# A minibinder against a Hyphomicrobiales oxidoreductase

## The starting interface

The starting design is a 63-residue minibinder directed at an oxidoreductase family protein from Hyphomicrobiales. All structures and binding outcomes described here come from computation, and none has been measured.

Target sequence: MTLKIGWIGCGVHATQMLLPQLVRHDVEIAALCDIDGDRLASAGRQFGVSSLTSDAEELIRRSDIDAVGMAVGPGQHLVFGKMALERGLPVFMEKPPSGSAAGARELLAASEKSGKPLLVGFMKRYSAGNKIAANILRSGRFGAV

Starting design: QSFVVFIDPDDEGNIYLYIYFPSDGTRVTIKVDVDDDDDDDVDEAMASVFARVMVLIIRFVKQ

Structure prediction before any mutation:
Amino acid sequence: MTLKIGWIGCGVHATQMLLPQLVRHDVEIAALCDIDGDRLASAGRQFGVSSLTSDAEELIRRSDIDAVGMAVGPGQHLVFGKMALERGLPVFMEKPPSGSAAGARELLAASEKSGKPLLVGFMKRYSAGNKIAANILRSGRFGAV
Amino acid sequence: QSFVVFIDPDDEGNIYLYIYFPSDGTRVTIKVDVDDDDDDDVDEAMASVFARVMVLIIRFVKQ
């Protein structure tokens, strides 16, 4: 059974690192979104995706995706992440999850309210959003190591 | 049930998943078994783990 993801953000990290790994693990990229038309067209050719849009909300509204992934800026991660979680979709995002501690708490609250999971990629210990993630991790009682 | 997953390497290149369940505050740490040798890049391993975890999460939610 093929899993389908909508992806927001077609920058270098997404196209060189994240999306190739998804394809390698048999995830279908059902749609791509970017505000830059040249990046969008290039990613579409690279991954054989014909459903291209510059409107992230249009992508999130699709009925044929199992999840939304994104690699954009931290302000956009907050806006699109909340929107996707509120529509009942699992969300995957590159670091940082937000530009502020308050924004990261909003994402956690949206995940809790919707009952849908959130995955945050590579953590850098010095960003504001990663400080909240690090505090959660440092305070934790570990189940397995 | 909602959960949040963070992926983080340590100084030695070991990759860990930190799973947080907001409903009761439960925290789980899982060391990812990465079959690495001298040829693998930490950044590429992290991207692979990210993709593998995505697949697991999507399949879990769809059950």

The binder's first strand, from Phe3 to Ile7, pairs through its backbone with target Leu118 and Val120, while binder Ser2 hydrogen-bonds to target Ser111. The binder's helix lays Phe50, Met54, Ile57 and Ile58 across a hydrophobic surface that includes target Trp7, Leu18, Phe92 and Leu119. At the rim, binder Glu44 and Lys62 form salt bridges with target Arg24 and Asp66, respectively.

Each design is made from and compared with the reference, the best design so far, which is initially the starting design. Mutations always refer to the binder.

## The paired strand and the helix

F3M/P22T/R59M is expected to reduce affinity. Met3 keeps the backbone bond to target Leu118 but loses the phenyl ring's contact with target Pro117, a plausible cost. Thr22 in a loop and Met59 in the helix retain their predecessors' contacts with target Glu112 and Leu3, although binder Ser2 loses hold of Glu112.

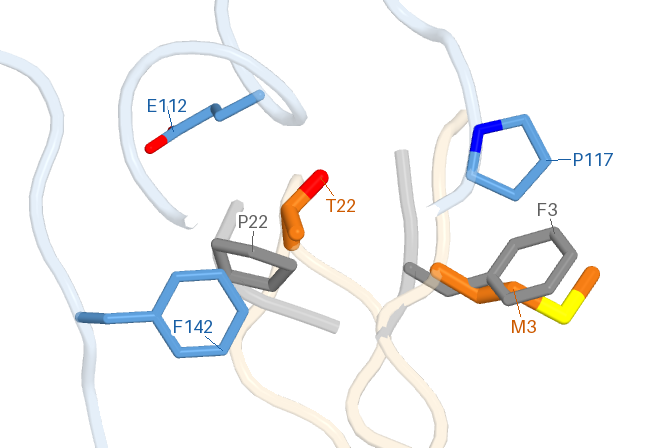
F3M and P22T near target Glu112, Pro117 and Phe142, with old side chains in gray, new ones in orange and target residues in blue. Each close-up shows one of several predicted models, with close polar atoms joined by dashes; the text follows the consensus of the predictions, so the two can differ.

V5A/V61A is also expected to be a weaker binder. Ala5 preserves the strand pairing but no longer reaches target Leu119. On the helix, Ala61 gives up target Pro117 and only grazes Pro90. Both mutations remove nonpolar surface, and either could be responsible.

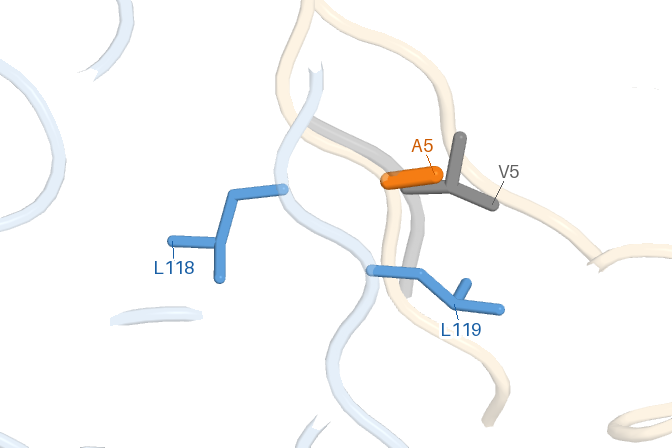
V5A beside target Leu118 and Leu119.

For V4M/R52L, affinity is expected to fall. Met4 rests on target Leu108 and Leu118 as valine does, and Leu52 replaces arginine against target His25. The unchanged contacts do not explain the result.

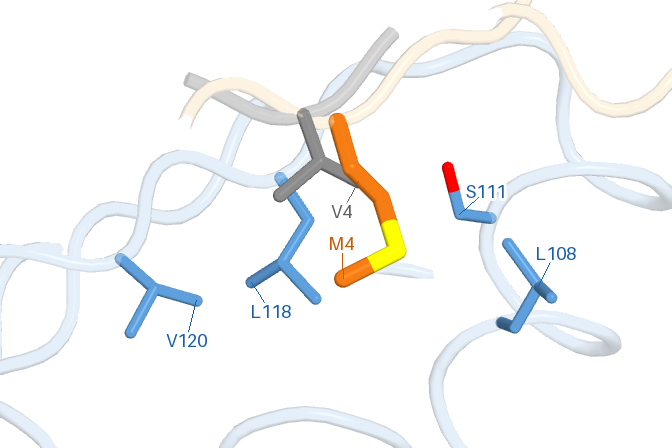
V4M among target Leu108, Ser111, Leu118 and Val120.

V5I/R59K is expected to leave affinity about the same. Ile5 maintains the backbone bonds and the contact with target Leu119, and Lys59 still lies against target Leu3. Isoleucine shares valine's β-branched shape, which suits a strand and may explain the tolerance. The reference is unchanged.

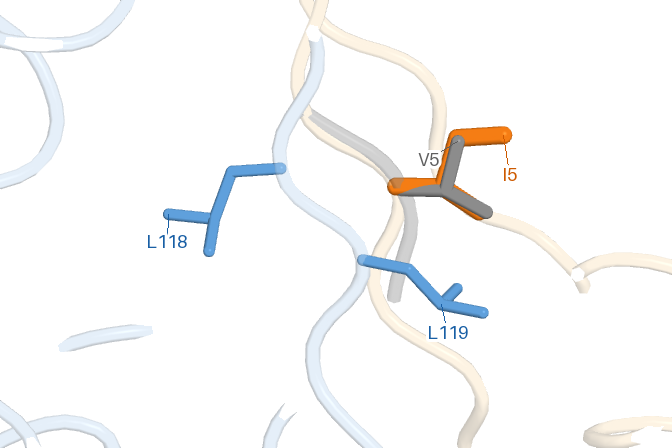
V5I next to target Leu118 and Leu119.

V5N/E44I is expected to be a much weaker binder. No reliable bound arrangement emerges, so its contacts are unknown. Asparagine would put a polar amide against target Leu119, and isoleucine cannot form Glu44's salt bridge with target Arg24.

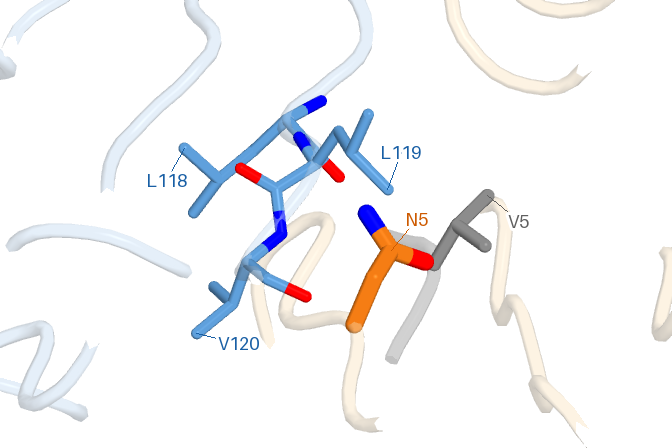
V5N laid onto the earlier design's pose, with target Leu118, Leu119 and Val120.

## The helix face and the outer strands

Q1S/P9A/V53T is expected to enhance affinity. Ser1 only brushes target Gly115, Ala9 has no stable target contact, and Thr53 sits on target Leu119, all much as before. The differences lie elsewhere: in the third strand, binder Arg27 gains a backbone bond to target Gly143 and binder Val28 meets target Val145, while binder Glu44 loses its salt bridge. Removing a proline from the first strand may ease the fold, but no mutation can be credited alone. This design becomes the reference.

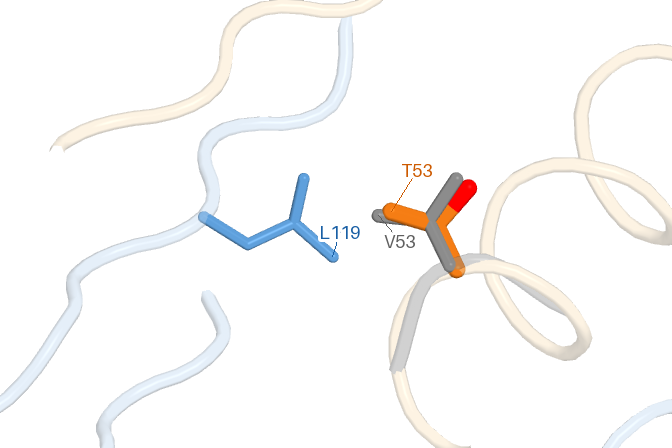
V53T against target Leu119.

With D8E/Y18N/V28A, little change in affinity is expected. The longer Glu8 forms a salt bridge with target Arg138, whereas Asp8 only skims target Phe122. Asn18, in the second strand, loses tyrosine's contacts with target Leu137 and Phe142, and Ala28 loses target Val145. The gain may offset the losses, or these outer contacts may matter little. The reference stays.

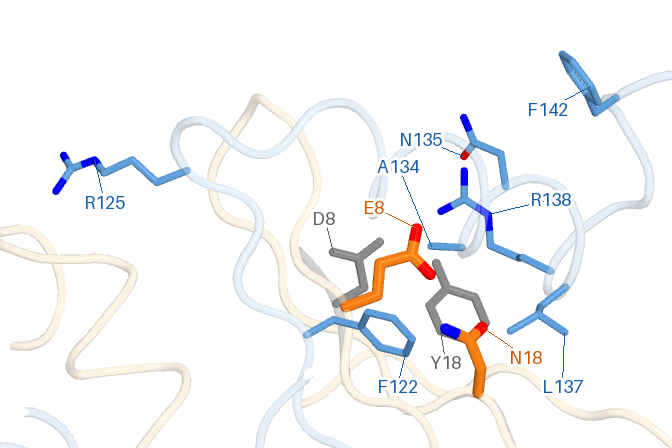
D8E and Y18N near target Phe122, Arg125, Leu137, Arg138 and Phe142.

## The N terminus and the hydrophobic core

S2Y/F3V is expected to reduce affinity sharply. Tyr2 loses serine's hydrogen bonds to target Ser111 and makes only glancing contact with Gly115. Val3 still touches target Pro117 but loses the backbone bond to Leu118. A bulky ring in place of the small serine may pry this end of the strand loose.

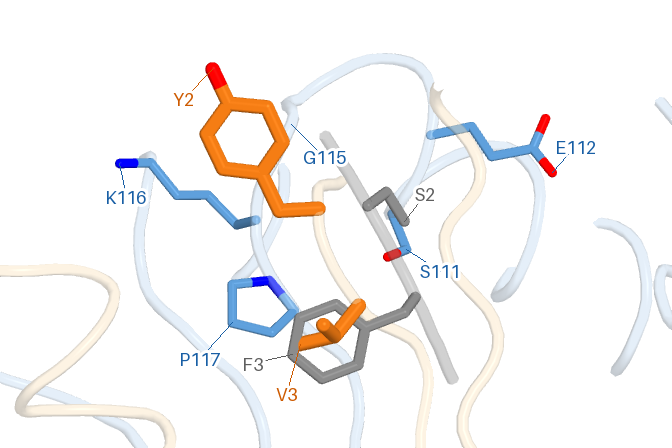
S2Y and F3V beside target Ser111, Glu112, Gly115, Lys116 and Pro117.

A weaker binder is expected from S1K/F3Y. Lys1 loses a marginal contact with target Gly115, while Tyr3 retains both target Pro117 and the backbone bond. Farther away, binder Arg27 loses its bond to target Gly143 and binder Val28 leaves target Val145. The local contacts offer no clear cause.

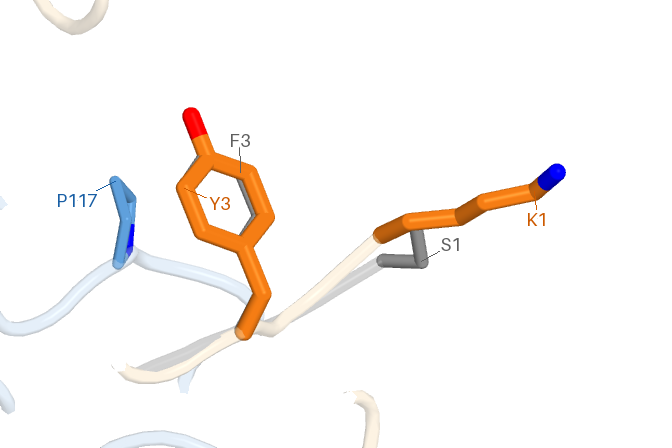
S1K and F3Y near target Pro117.

V4P/F50V is expected to cause a large drop in affinity, and its binding mode cannot be modelled with confidence. Proline lacks a backbone NH and is likely to distort the paired strand, where Val4 contacts target Leu108 and Leu118. Valine is probably too small to replace Phe50, whose ring spans target Leu18, Phe92, Leu119 and Gly121.

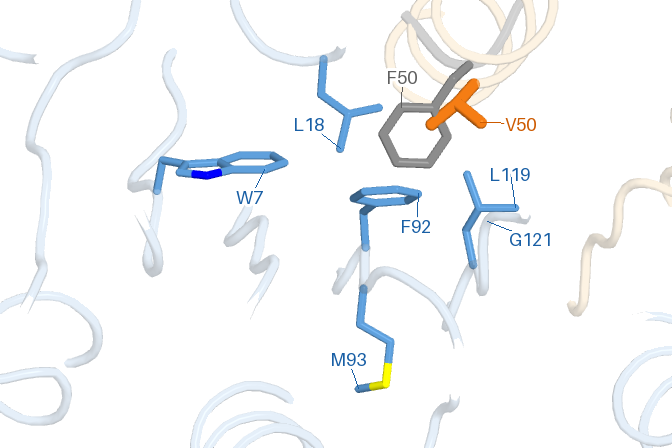
F50V with target Trp7, Leu18, Phe92, Met93, Leu119 and Gly121.

P22L/M54A is expected to be a stronger binder. In the binder's loop, leucine keeps proline's contact with target Glu112 and adds Ser111 and Phe142. In the helix, Ala54 keeps target Phe92 but relinquishes target Trp7 and Leu22, and binder Phe50 now reaches Trp7. The leucine may supply useful nonpolar surface, and the alanine may let the phenyl ring settle in, but their effects are not separated. Both are carried forward in the new reference.

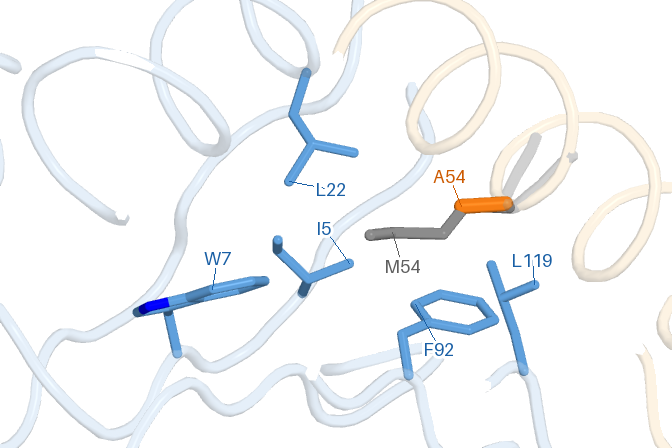
M54A facing target Ile5, Trp7, Leu22, Phe92 and Leu119.

## The first strand and the rim

F3I/Y18W is expected to reduce affinity. Ile3 retains the backbone bond but loses target Pro117. Trp18 lies against target Arg138, giving up the hydrogen bond that Tyr18 makes to target Arg125 in the current reference. Either loss may outweigh a new backbone hydrogen bond from binder Leu22 to target Arg141.

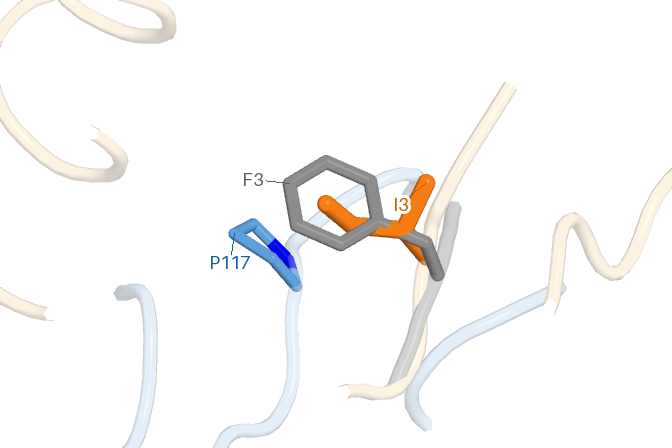
F3I beside target Pro117.

N14D/S48E/V61D is expected to bind about as strongly as the reference. Position 14 remains without a stable target contact, and Glu48 rests on target Gln21, which serine only grazes. Asp61 keeps target Pro90 and trades Pro117 for a salt bridge with target Lys116, suggesting that this end of the helix can accept a suitably paired charge. The mutations are not retained.

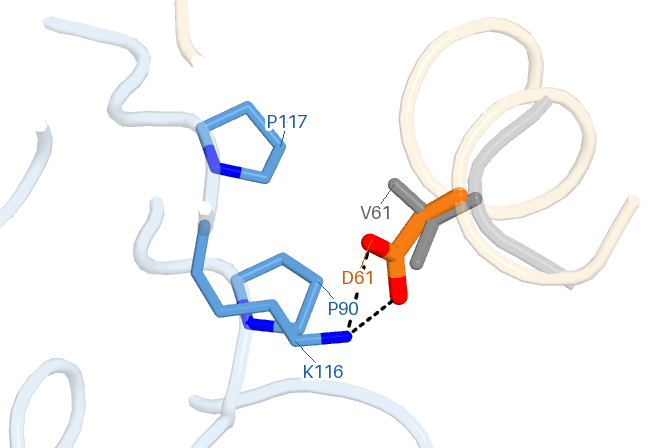
V61D near target Pro90, Lys116 and Pro117.

I7V/S48E likewise leaves the expected affinity essentially unchanged. The shorter Val7 loses target Leu119 but keeps Gly121, and its backbone bonds to target Val120 and Phe122 rather than Val120 and Met123. Glu48 again meets target Gln21. Continued strand pairing may account for the tolerance, and the reference stands.

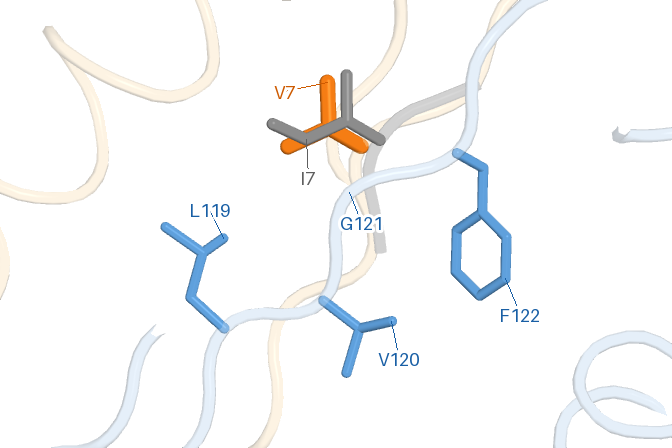
I7V along target Leu119, Val120, Gly121 and Phe122.

No appreciable change in affinity is expected from D8E/V32M. Glu8 stays against target Met123 but loses the salt bridge that Asp8 now forms with target Arg125, so that pairing appears dispensable. Loop position 32 has no lasting target contact as either residue. Neither mutation is kept.

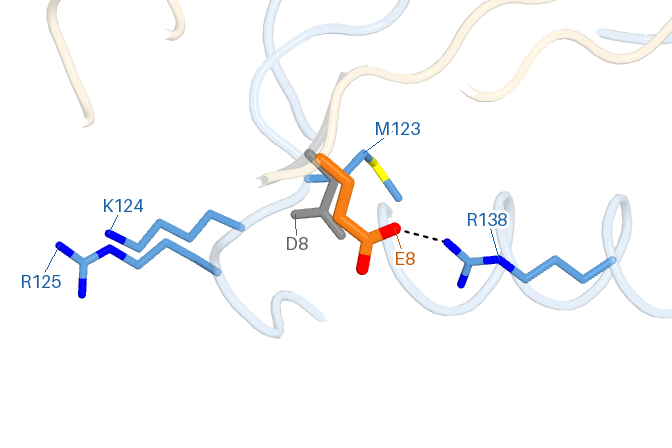
D8E near target Met123, Lys124, Arg125 and Arg138.

F3H/E44D is expected to be a far weaker binder. His3 preserves the contact with target Pro117 and the backbone bond, and position 44 touches the target only lightly before and after. The contacts do not account for so large a decline, though histidine is more polar than phenylalanine and aspartate suits a helix less well than glutamate.

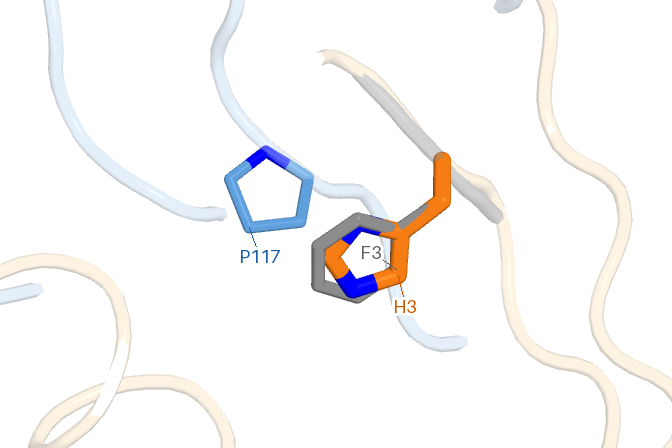
F3H against target Pro117.

V5L/D8L is expected to reduce affinity substantially. Leu5 keeps the backbone bonds and target Leu119, while Leu8 keeps target Met123 but loses Arg125. Binder Ser2 also loses its bond to the backbone of target Lys116, and binder Phe6 leaves target Leu137. Since Glu8 loses the same salt bridge without evident cost, likelier causes are the absence of β-branching at position 5 or of an acid near the target's arginines.

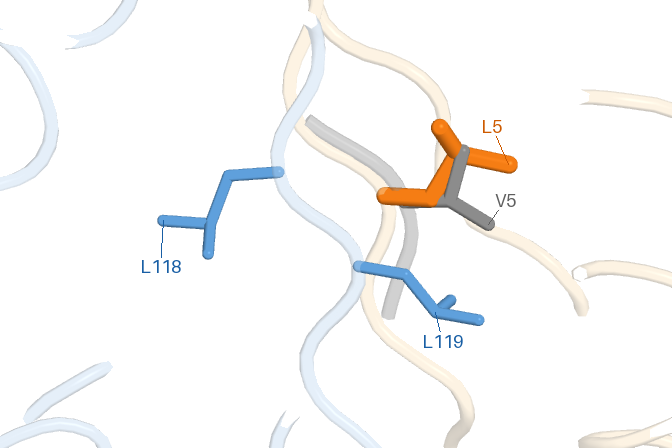
V5L beside target Leu118 and Leu119.

For F3L/Y20W/I58V, weaker binding is expected. Leu3 retains phenylalanine's contacts, and Trp20 in the second strand gains target Phe142, where tyrosine only brushes target Leu137. Val58 keeps target Leu3 and Phe92 but loses Asp66 and Ala67. Nearby, binder Ile57 loses target Phe92 and binder Val61 loses target Pro90, suggesting that the end of the helix sits more loosely.

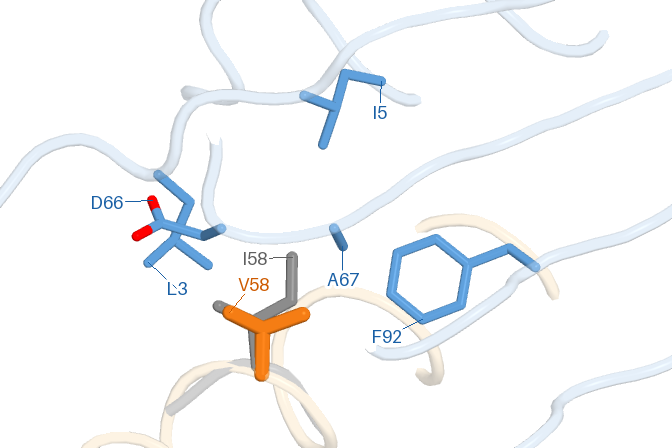
I58V among target Leu3, Ile5, Asp66, Ala67 and Phe92.

## What the target wants from a binder

The best design combines Q1S/P9A/V53T with P22L/M54A. Its interface is modelled with confidence, and it is expected to be a much stronger binder than the starting design.

Final design: SSFVVFIDADDEGNIYLYIYFLSDGTRVTIKVDVDDDDDDDVDEAMASVFARTAVLIIRFVKQ

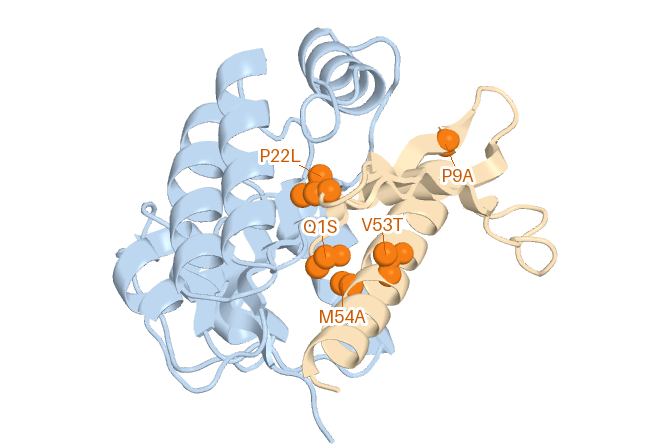
The final complex, with the target in pale blue, the binder in pale orange and side chains that differ from the start as orange spheres.

The predictions favor an intact strand, binder positions 3 to 7, paired with the target from Leu118 to Met123 and preceded by a small hydrogen-bonding Ser2. Phenylalanine is preferred at position 3, valine at 4, and valine or isoleucine at 5 and 7, with an acidic residue at 8. Every design that replaces Phe3 is expected to be weaker, although each also carries other mutations.

On the helix, the predictions favor a large aromatic Phe50 over target Trp7, Leu18, Phe92 and Leu119, accompanied by Thr53, a small Ala54 and the bulkier Ile57 and Ile58. A nonpolar Leu22 in the binder's loop suits target Phe142, while binder positions 48 and 61 at the rim tolerate acids.

Changes to avoid are bulk at position 2, proline in the paired strand, alanine, asparagine or leucine at 5, leucine at 8, and smaller side chains at 50 or 58. Because these mutations are made in combination, each of these preferences remains an inference.